Student: The target is 2-amino-4-hydroxy-6-hydroxymethyldihydropteridine diphosphokinase from Gammaproteobacteria: MAKIFFGIGSNINPRENIFLALNEIKSKFTKIKISPVYQNKSAGFEGEDFLNLVVSCTTEMDVYEVQDFIEYVHDLSGRKRGSDKFLSRTLDVDLLIYDQKVINNNRLKIPRDDILKYSFVLKPLMDIDPELIHPVTQCSVREHWKLMDKSGHPLTLIDLNLS

The starting design is a 93-residue minibinder: DDRRERYRERRRRRSGRTERELERAERELRERLYRRLRERLRRQGLRYEDLSPEQQRKVRIRIEFFAEVIVWGEYSEEQKEELEELALDRAAV

In silico complex, binder last:
């Protein structure tokens, strides 16, 4: 059994697309924890409604089977958008962490560097597992949250009533 | 990946740096981190070239990861320096 973490983001119909992703995850994985949902607002920039969350769960799937699941979810979201799906993606699911594996090739990069680049990934991860040890840095998520510059990227907590 | 591309574009605009300038900064940071690692190893009586292939692989993964995170991530200059120290502190023995 592996402990894994998904990053989930959506900007068009985010409640519906986040529920789509969560329903699929619940059908295939166990021990599911869902973070709060955050909106990343840039000062002076309007119209960006990207919502982000992190989900942890447990699986017997190997890392490449998890990637296949992610592509299935993306395809499912694309079909529900109809003919305009090629203009922009409405749902973005990433595998952030798979146990303590470190894989970096043309097809798969885990742990994703987004975890330590962006507060909209790190904060929800911190909310559900602050003591998680980052596979590359070997520091806890809590330690990384202390190191991140929070002044330039305020996050707004959004209640989508997902529980 | 639209989420990342939009954020990277905003990051570039806010920093005043082009993508090429950030890519150059990342490359220069990788070179600096290797230089600093070699100095730390030398003080211990070690050379990077004498590390096993597995140790060298772990070092490469760590340095490349930190260089990207530091240059492209949400950090002040003081925090970047602290992350550089972290990159070197936990290099595999």
């Amino acid at each position: 059994m592996a402990k894994i973490f998904f990053g989930i983001g959506s900007n068009i119909n985010p409640r519906e697309n986040i529920f789509l992703a969560l329903n699929e995850i619940k059908s295939k994985f166990t021990k599911i924890k869902i973070s709060p949902v955050y909106q990343n607002k840039s000062a002076g920039f309007e119209g960006e409604d990207f919502l982000n969350l992190v989900v942890s769960c447990t699986t017997e799937m190997d890392v490449y089977e998890v990637q296949d699941f992610i592509e299935y979810v993306h395809d499912l979201s694309g079909r529900k958008r109809g003919s305009d799906k090629f203009l922009s993606r409405t749902l973005d699911v990433d595998l952030l962490i798979y146990d303590q594996k470190v894989i970096n090739n043309n097809r798969l990069k885990i742990p994703r560097d987004d975890i330590l680049k962006y507060s909209f990934v790190l904060k929800p991860l911190m909310d559900i597992d602050p003591e998680l040890i980052h596979p590359v840095t070997q520091c806890s998520v809590r330690e990384h949250w202390k190191l991140m510059d929070k002044s330039g990227h305020p996050l707004t907590l959004i209640d989508l009533n997902l529980s | 990946d639209d989420r990342r591309e939009r954020y990277r574009e905003r990051r570039r605009r806010r920093s005043g740096r082009t993508e090429r300038e950030l890519e150059r900064a990342e490359r220069e940071l990788r070179e600096r981190l290797y230089r600093r690692l070699r100095e730390r190893l030398r003080r211990q009586g070690l050379r990077y070239e004498d590390l096993s292939p597995e140790q060298q692989r772990k070092v490469r993964i760590r340095i490349e990861f930190f260089a990207e995170v530091i240059v492209w991530g949400e950090y002040s200059e003081e925090q970047k320096e602290e992350l550089e120290e972290l990159a070197l502190d936990r290099a595999a023995v």

Where do they meet?

Tutor: The binder's N-terminus and helix 1 reach the target's F50, N52, D92, D94 and F120. Binder helices 3 and 4 and their connecting loop cover target residues D113, L116, K117, V136 and L147. All structures and outcomes here are computed, with none measured experimentally.

Student: What does D1S do at the binder's N-terminus?

Tutor: It is predicted to be tolerated. D1 sits near the target's acidic D92 and D94, making a backbone hydrogen bond to D92. Serine removes the like charge and also bonds to D92, but the starting design remains the incumbent.

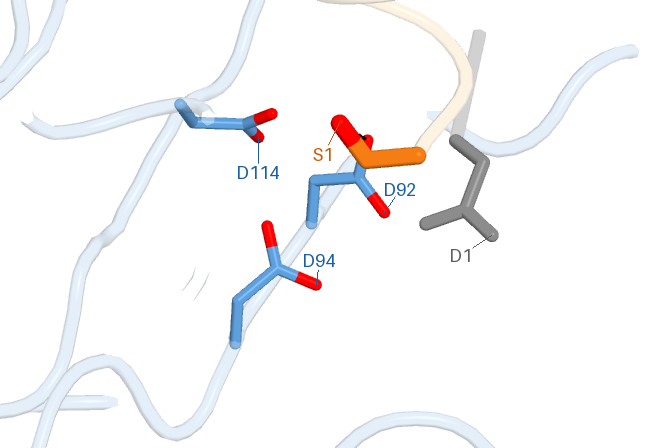
D1S near target D92, D94 and D114, with the old side chain gray, the new one orange and target residues blue. Here and below, any dashes link polar atoms that lie close in one sampled model; the text goes by what most predictions agree on, which may be fewer bonds.

Student: And F65Y, in helix 3?

Tutor: The prediction is about level. F65 rests against the target's D113, L116, H134 and V136. Tyrosine keeps these, reaches P111, and hydrogen-bonds to H134 and the R112 backbone. Binder R3 meanwhile loses F50, N52 and F120, possibly offsetting the gain.

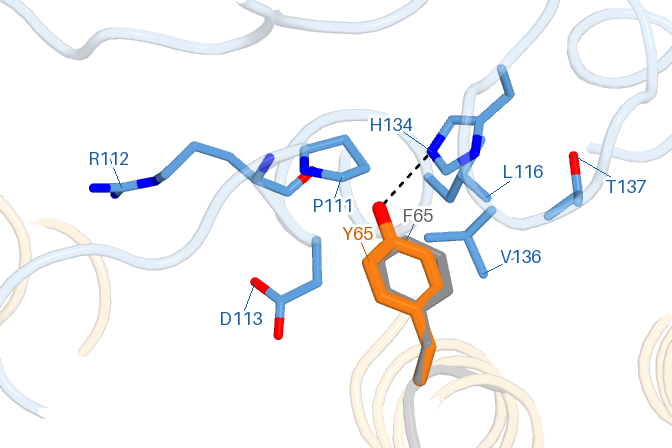
F65Y among target R112, D113, L116, H134 and V136.

Student: What about D2S, Y7F and Y75M together?

Tutor: Predicted binding is weaker. Position 2 trades target R89 for D92. In helix 1, F7 keeps target Y118 and F120 but lacks the hydroxyl that bonded to H153. Loop residue Y75 bonded to the target's L116 backbone and lay against L147 and M148, whereas methionine only grazes the area. Either lost tyrosine could matter.

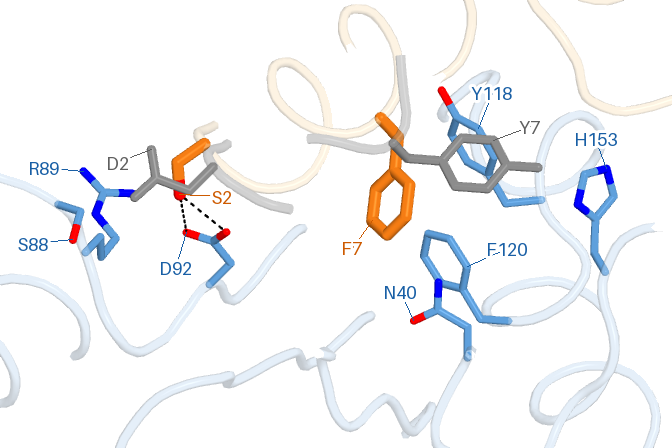
Y7F and D2S with target R89, D92, Y118, F120 and H153.

Student: How does D1Y fare?

Tutor: Predicted binding is essentially unchanged. Tyrosine gives up the bond to target D92 and merely brushes R89, suggesting that bond is dispensable.

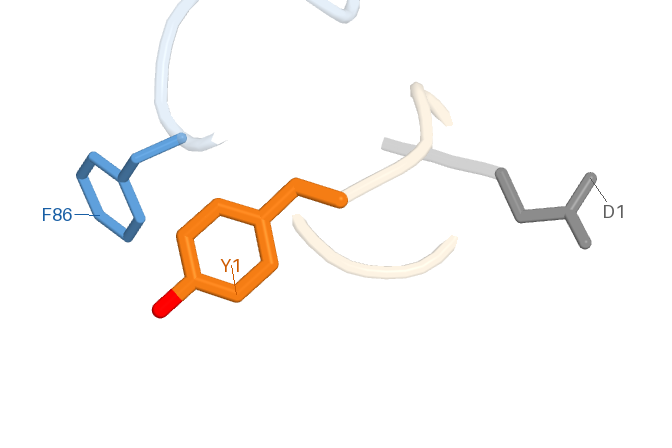
D1Y near target F86, with the old binder overlaid on the new pose.

Student: And Q79L, in helix 4?

Tutor: It comes out behind in the prediction. Leucine still touches the target's L147 and D149 but cannot replace glutamine's hydrogen bonds to their backbone, a likely cost. Binder R3 and R14 also lose contacts.

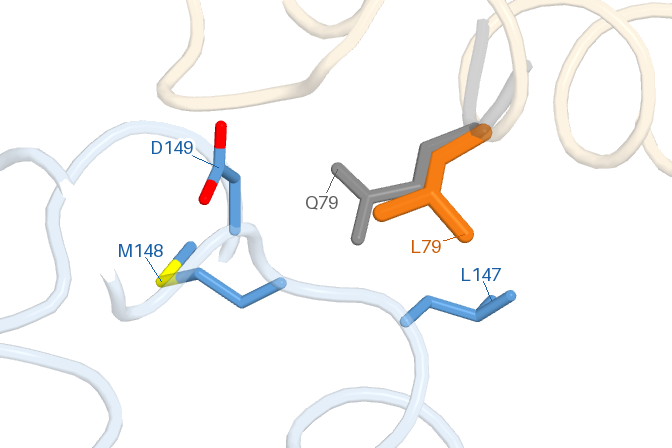
Q79L beside target L147, M148 and D149.

Student: What happens with R3N, E74R and S76K?

Tutor: The combination is predicted to be damaging, and the pose shifts. Asparagine abandons R3's salt bridge to target D94 and its hydrogen bonds to I8 and N52. In the loop, R74 loses glutamate's bonds to target S119 and D149, while K76 settles against D149. The blame cannot be apportioned.

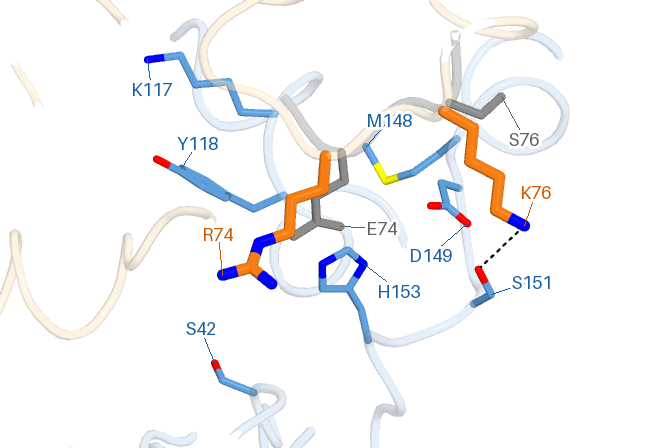
E74R and S76K near target K117, Y118, D149 and H153.

Student: What about E68R, in helix 3?

Tutor: Predicted binding is stronger, and this candidate becomes the incumbent. Glutamate paired with the target's K117 but sat near acidic D113. Arginine reverses this, forming a salt bridge with D113 while lying near K117. Each has a like-charged neighbor, so D113 appears to be the more rewarding partner.

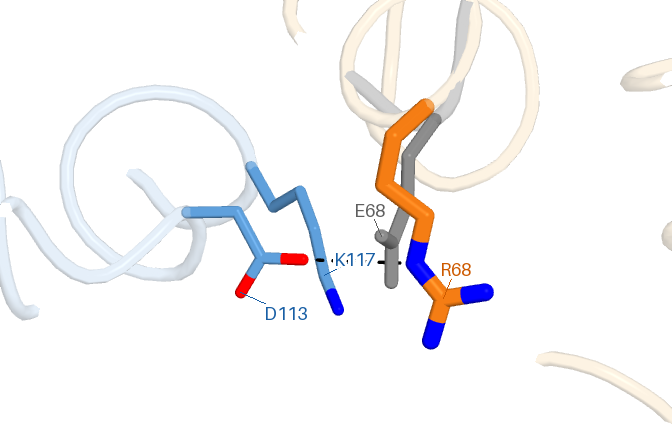
E68R beside target D113 and K117.

Student: And R14H, V69Y and E74D on that incumbent?

Tutor: They come out far behind in the prediction, with no reliable placement of the binder. Previously R14 grazed target S42 and A43, E74 touched H153, and V69 nestled against D113, L116 and K117. Tyrosine might crowd that spot, but its effect is not isolated.

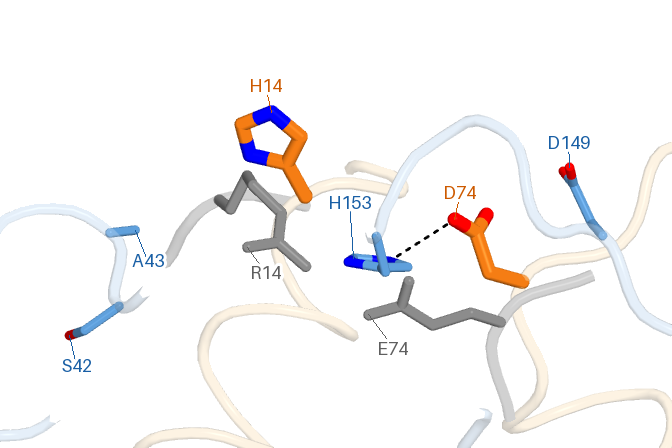
E74D and R14H with target S42, A43, D149 and H153.

Student: What does E9R do in helix 1?

Tutor: The charge reversal is predicted to be tolerated. Neither side chain engages the target consistently, and the incumbent stays.

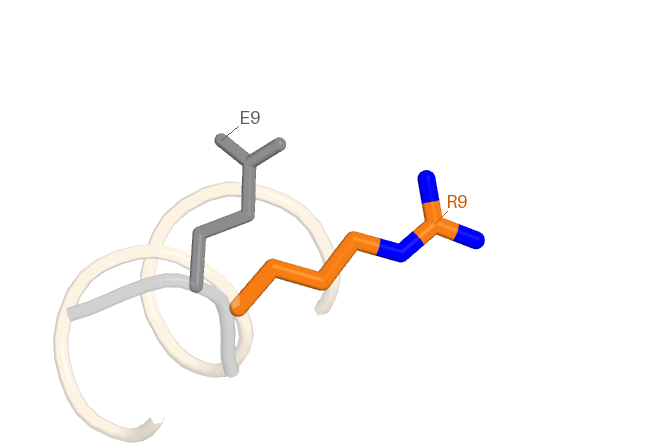
E9R, with no target residue close enough to draw.

Student: And D2S alone?

Tutor: The prediction hardly moves. In this background, neither aspartate nor serine makes a lasting contact.

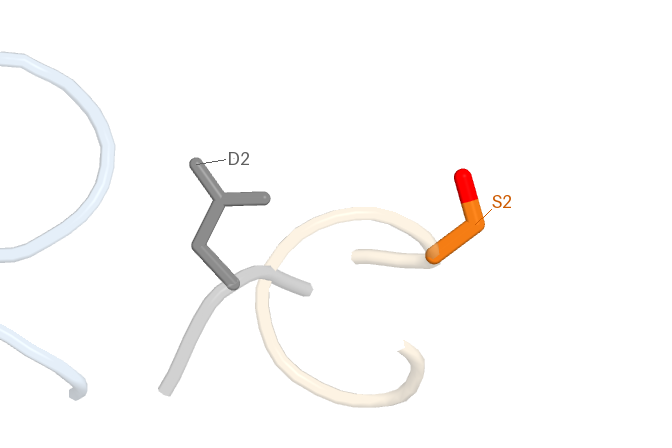
D2S, with the old binder overlaid on the new pose and no target residue nearby.

Student: How about R13L, S76P and Q79M?

Tutor: Predicted binding is much weaker, and the binder shifts. Position 13 has no regular partner either way. Q79's hydrogen bonds to the target's M148 and D149 backbone vanish, and neither M79 nor P76 holds a contact. Proline may also distort the loop.

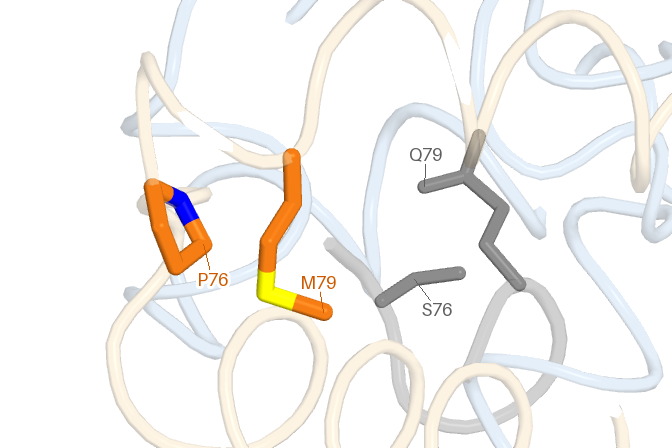
Q79M and S76P, with the old binder overlaid on the new pose and no target residue nearby.

Student: And R11K, R68L and E74R?

Tutor: Together they are predicted to be severely damaging, leaving the pose uncertain. R11 grazed target H153, and E74 rested on it. Leucine cannot make R68's salt bridge with D113, a plausible contributor among these changes.

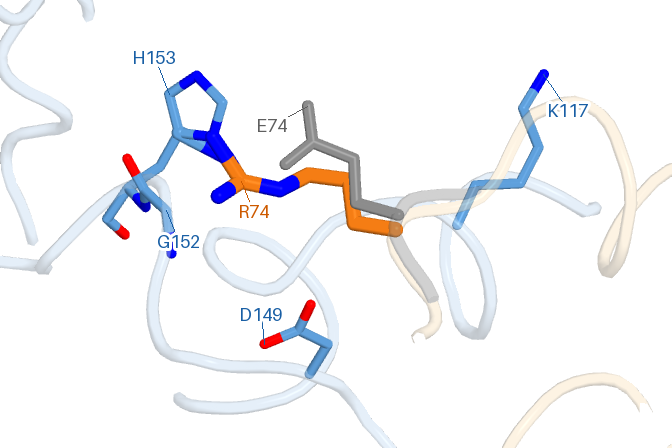
E74R near target K117, D149, G152 and H153.

Student: What about D1S, D2S and F65L?

Tutor: This candidate comes out ahead in the prediction and is the new incumbent. The serines remove negative charge near the target's D92 and D94, and the smaller L65 keeps D113 and V136 while releasing L116 and H134. Binder R3 gains a backbone bond to D92, and E82 a salt bridge to target K150. Each serine was neutral alone, but leucine is never tested separately, so the credit stays with the group.

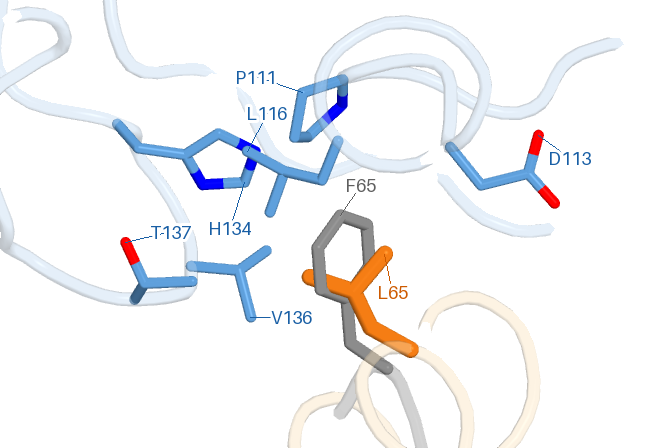
F65L among target D113, L116, H134 and V136.

Student: And R68I?

Tutor: Predicted binding is far weaker. The salt bridge to target D113 is gone, and the binder adopts another pose, with I68 against target F19 and K26. This single mutation suggests arginine helps fix the binder's position.

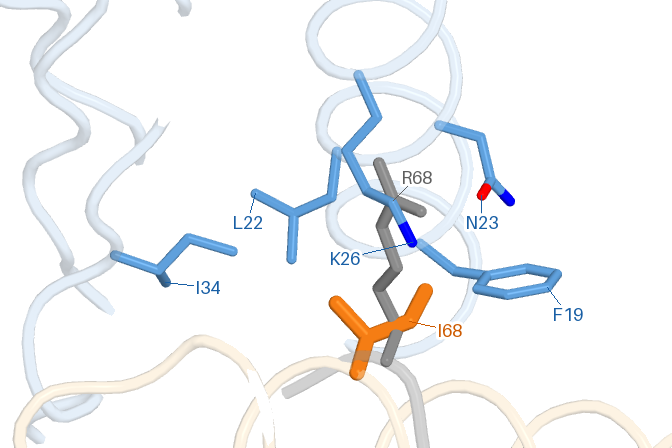
R68I near target F19 and K26, with the old binder overlaid on the new pose.

Student: What does R14W do in helix 1?

Tutor: It is predicted to be tolerated, without displacing the incumbent. Arginine has no persistent target partner here, and tryptophan finds none.

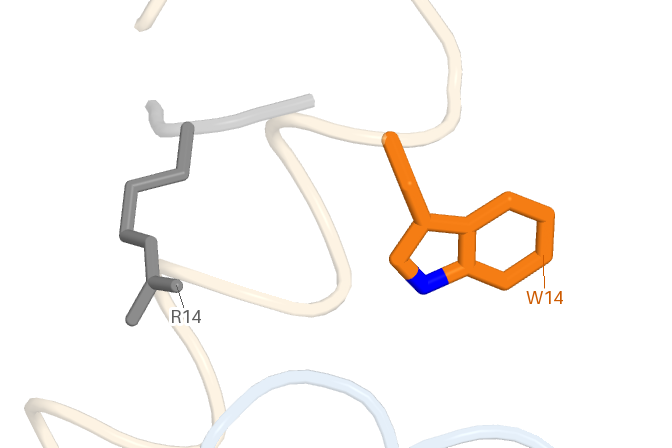
R14W, with the old binder overlaid on the new pose and no target residue nearby.

Student: And S2L, E74S and E82Q?

Tutor: They fall far behind in the prediction, without a dependable pose. Glutamine removes the charge that paired E82 with target K150. S2 only skimmed target D92, D94 and R112, and E74 only skimmed K117, so the contacts don't fully explain the drop.

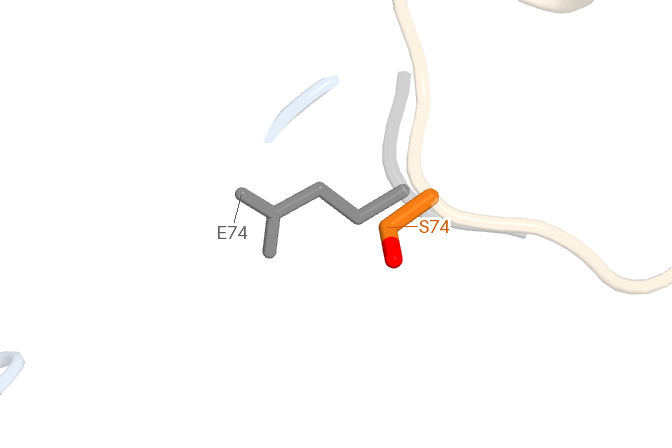
E74S, with the variant overlaid on the earlier design's pose and no target residue nearby.

Student: What about R68E, G73N and Q79R?

Tutor: The set is predicted to be very damaging, and the pose moves. E68 again pairs with target K117 beside like-charged D113, and loop residue N73 brushes L116 and K117. R79 bonds to the target's K146 and L147 backbone but loses glutamine's bonds to M148 and S151. The reversal at 68 probably contributes, though it is not isolated.

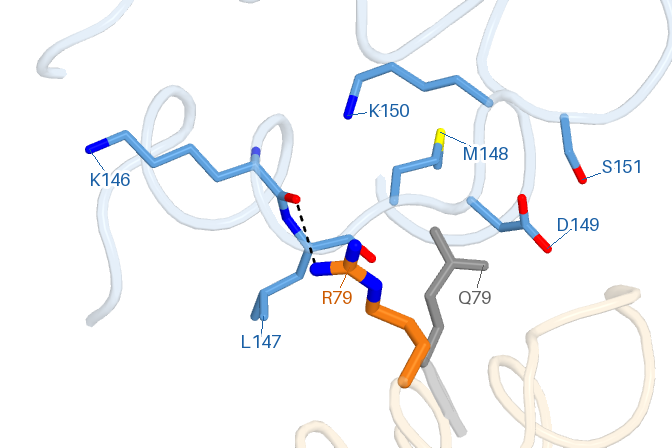
Q79R beside target K146, L147, M148 and S151.

Student: Which design is best overall?

Tutor: The one carrying D1S, D2S, F65L and E68R, which comes out ahead of the start with a confidently predicted interface: SSRRERYRERRRRRSGRTERELERAERELRERLYRRLRERLRRQGLRYEDLSPEQQRKVRIRIELFARVIVWGEYSEEQKEELEELALDRAAV

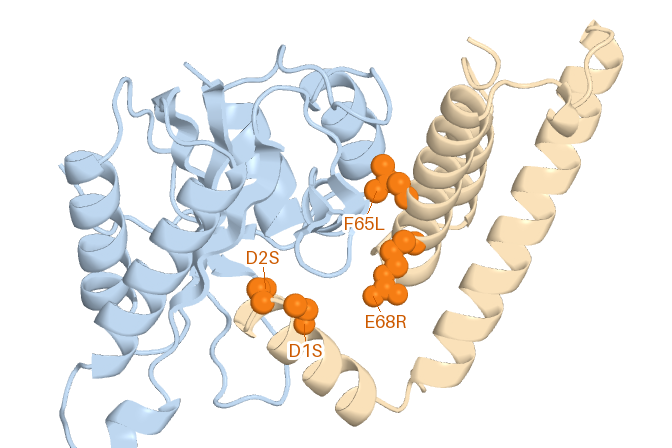
The final complex, with the target pale blue, the binder pale orange and the changed side chains as orange spheres.

Student: What does this target want from a binder?

Tutor: The predictions favor arginine at binder position 68, facing target D113, and glutamine at 79, bonding to the backbone around target L147. Position 65 accommodates aromatic or aliphatic side chains against target V136.

Other contacts in the best model lack individual tests. Binder I61, F66, V69, W72, Y75, L83 and L86 supply largely nonpolar surface, and E82 pairs with target K150. R4 now reaches target F50, N52, D94 and F120, as R3 originally did, with serines at 1 and 2 leading into this acidic patch.

The predictions argue against isoleucine at 68 and leucine at 79. Every candidate replacing E74 also falls behind, though always with other mutations. Changes at 9 and 14 that reach no target residue offer no predicted gain.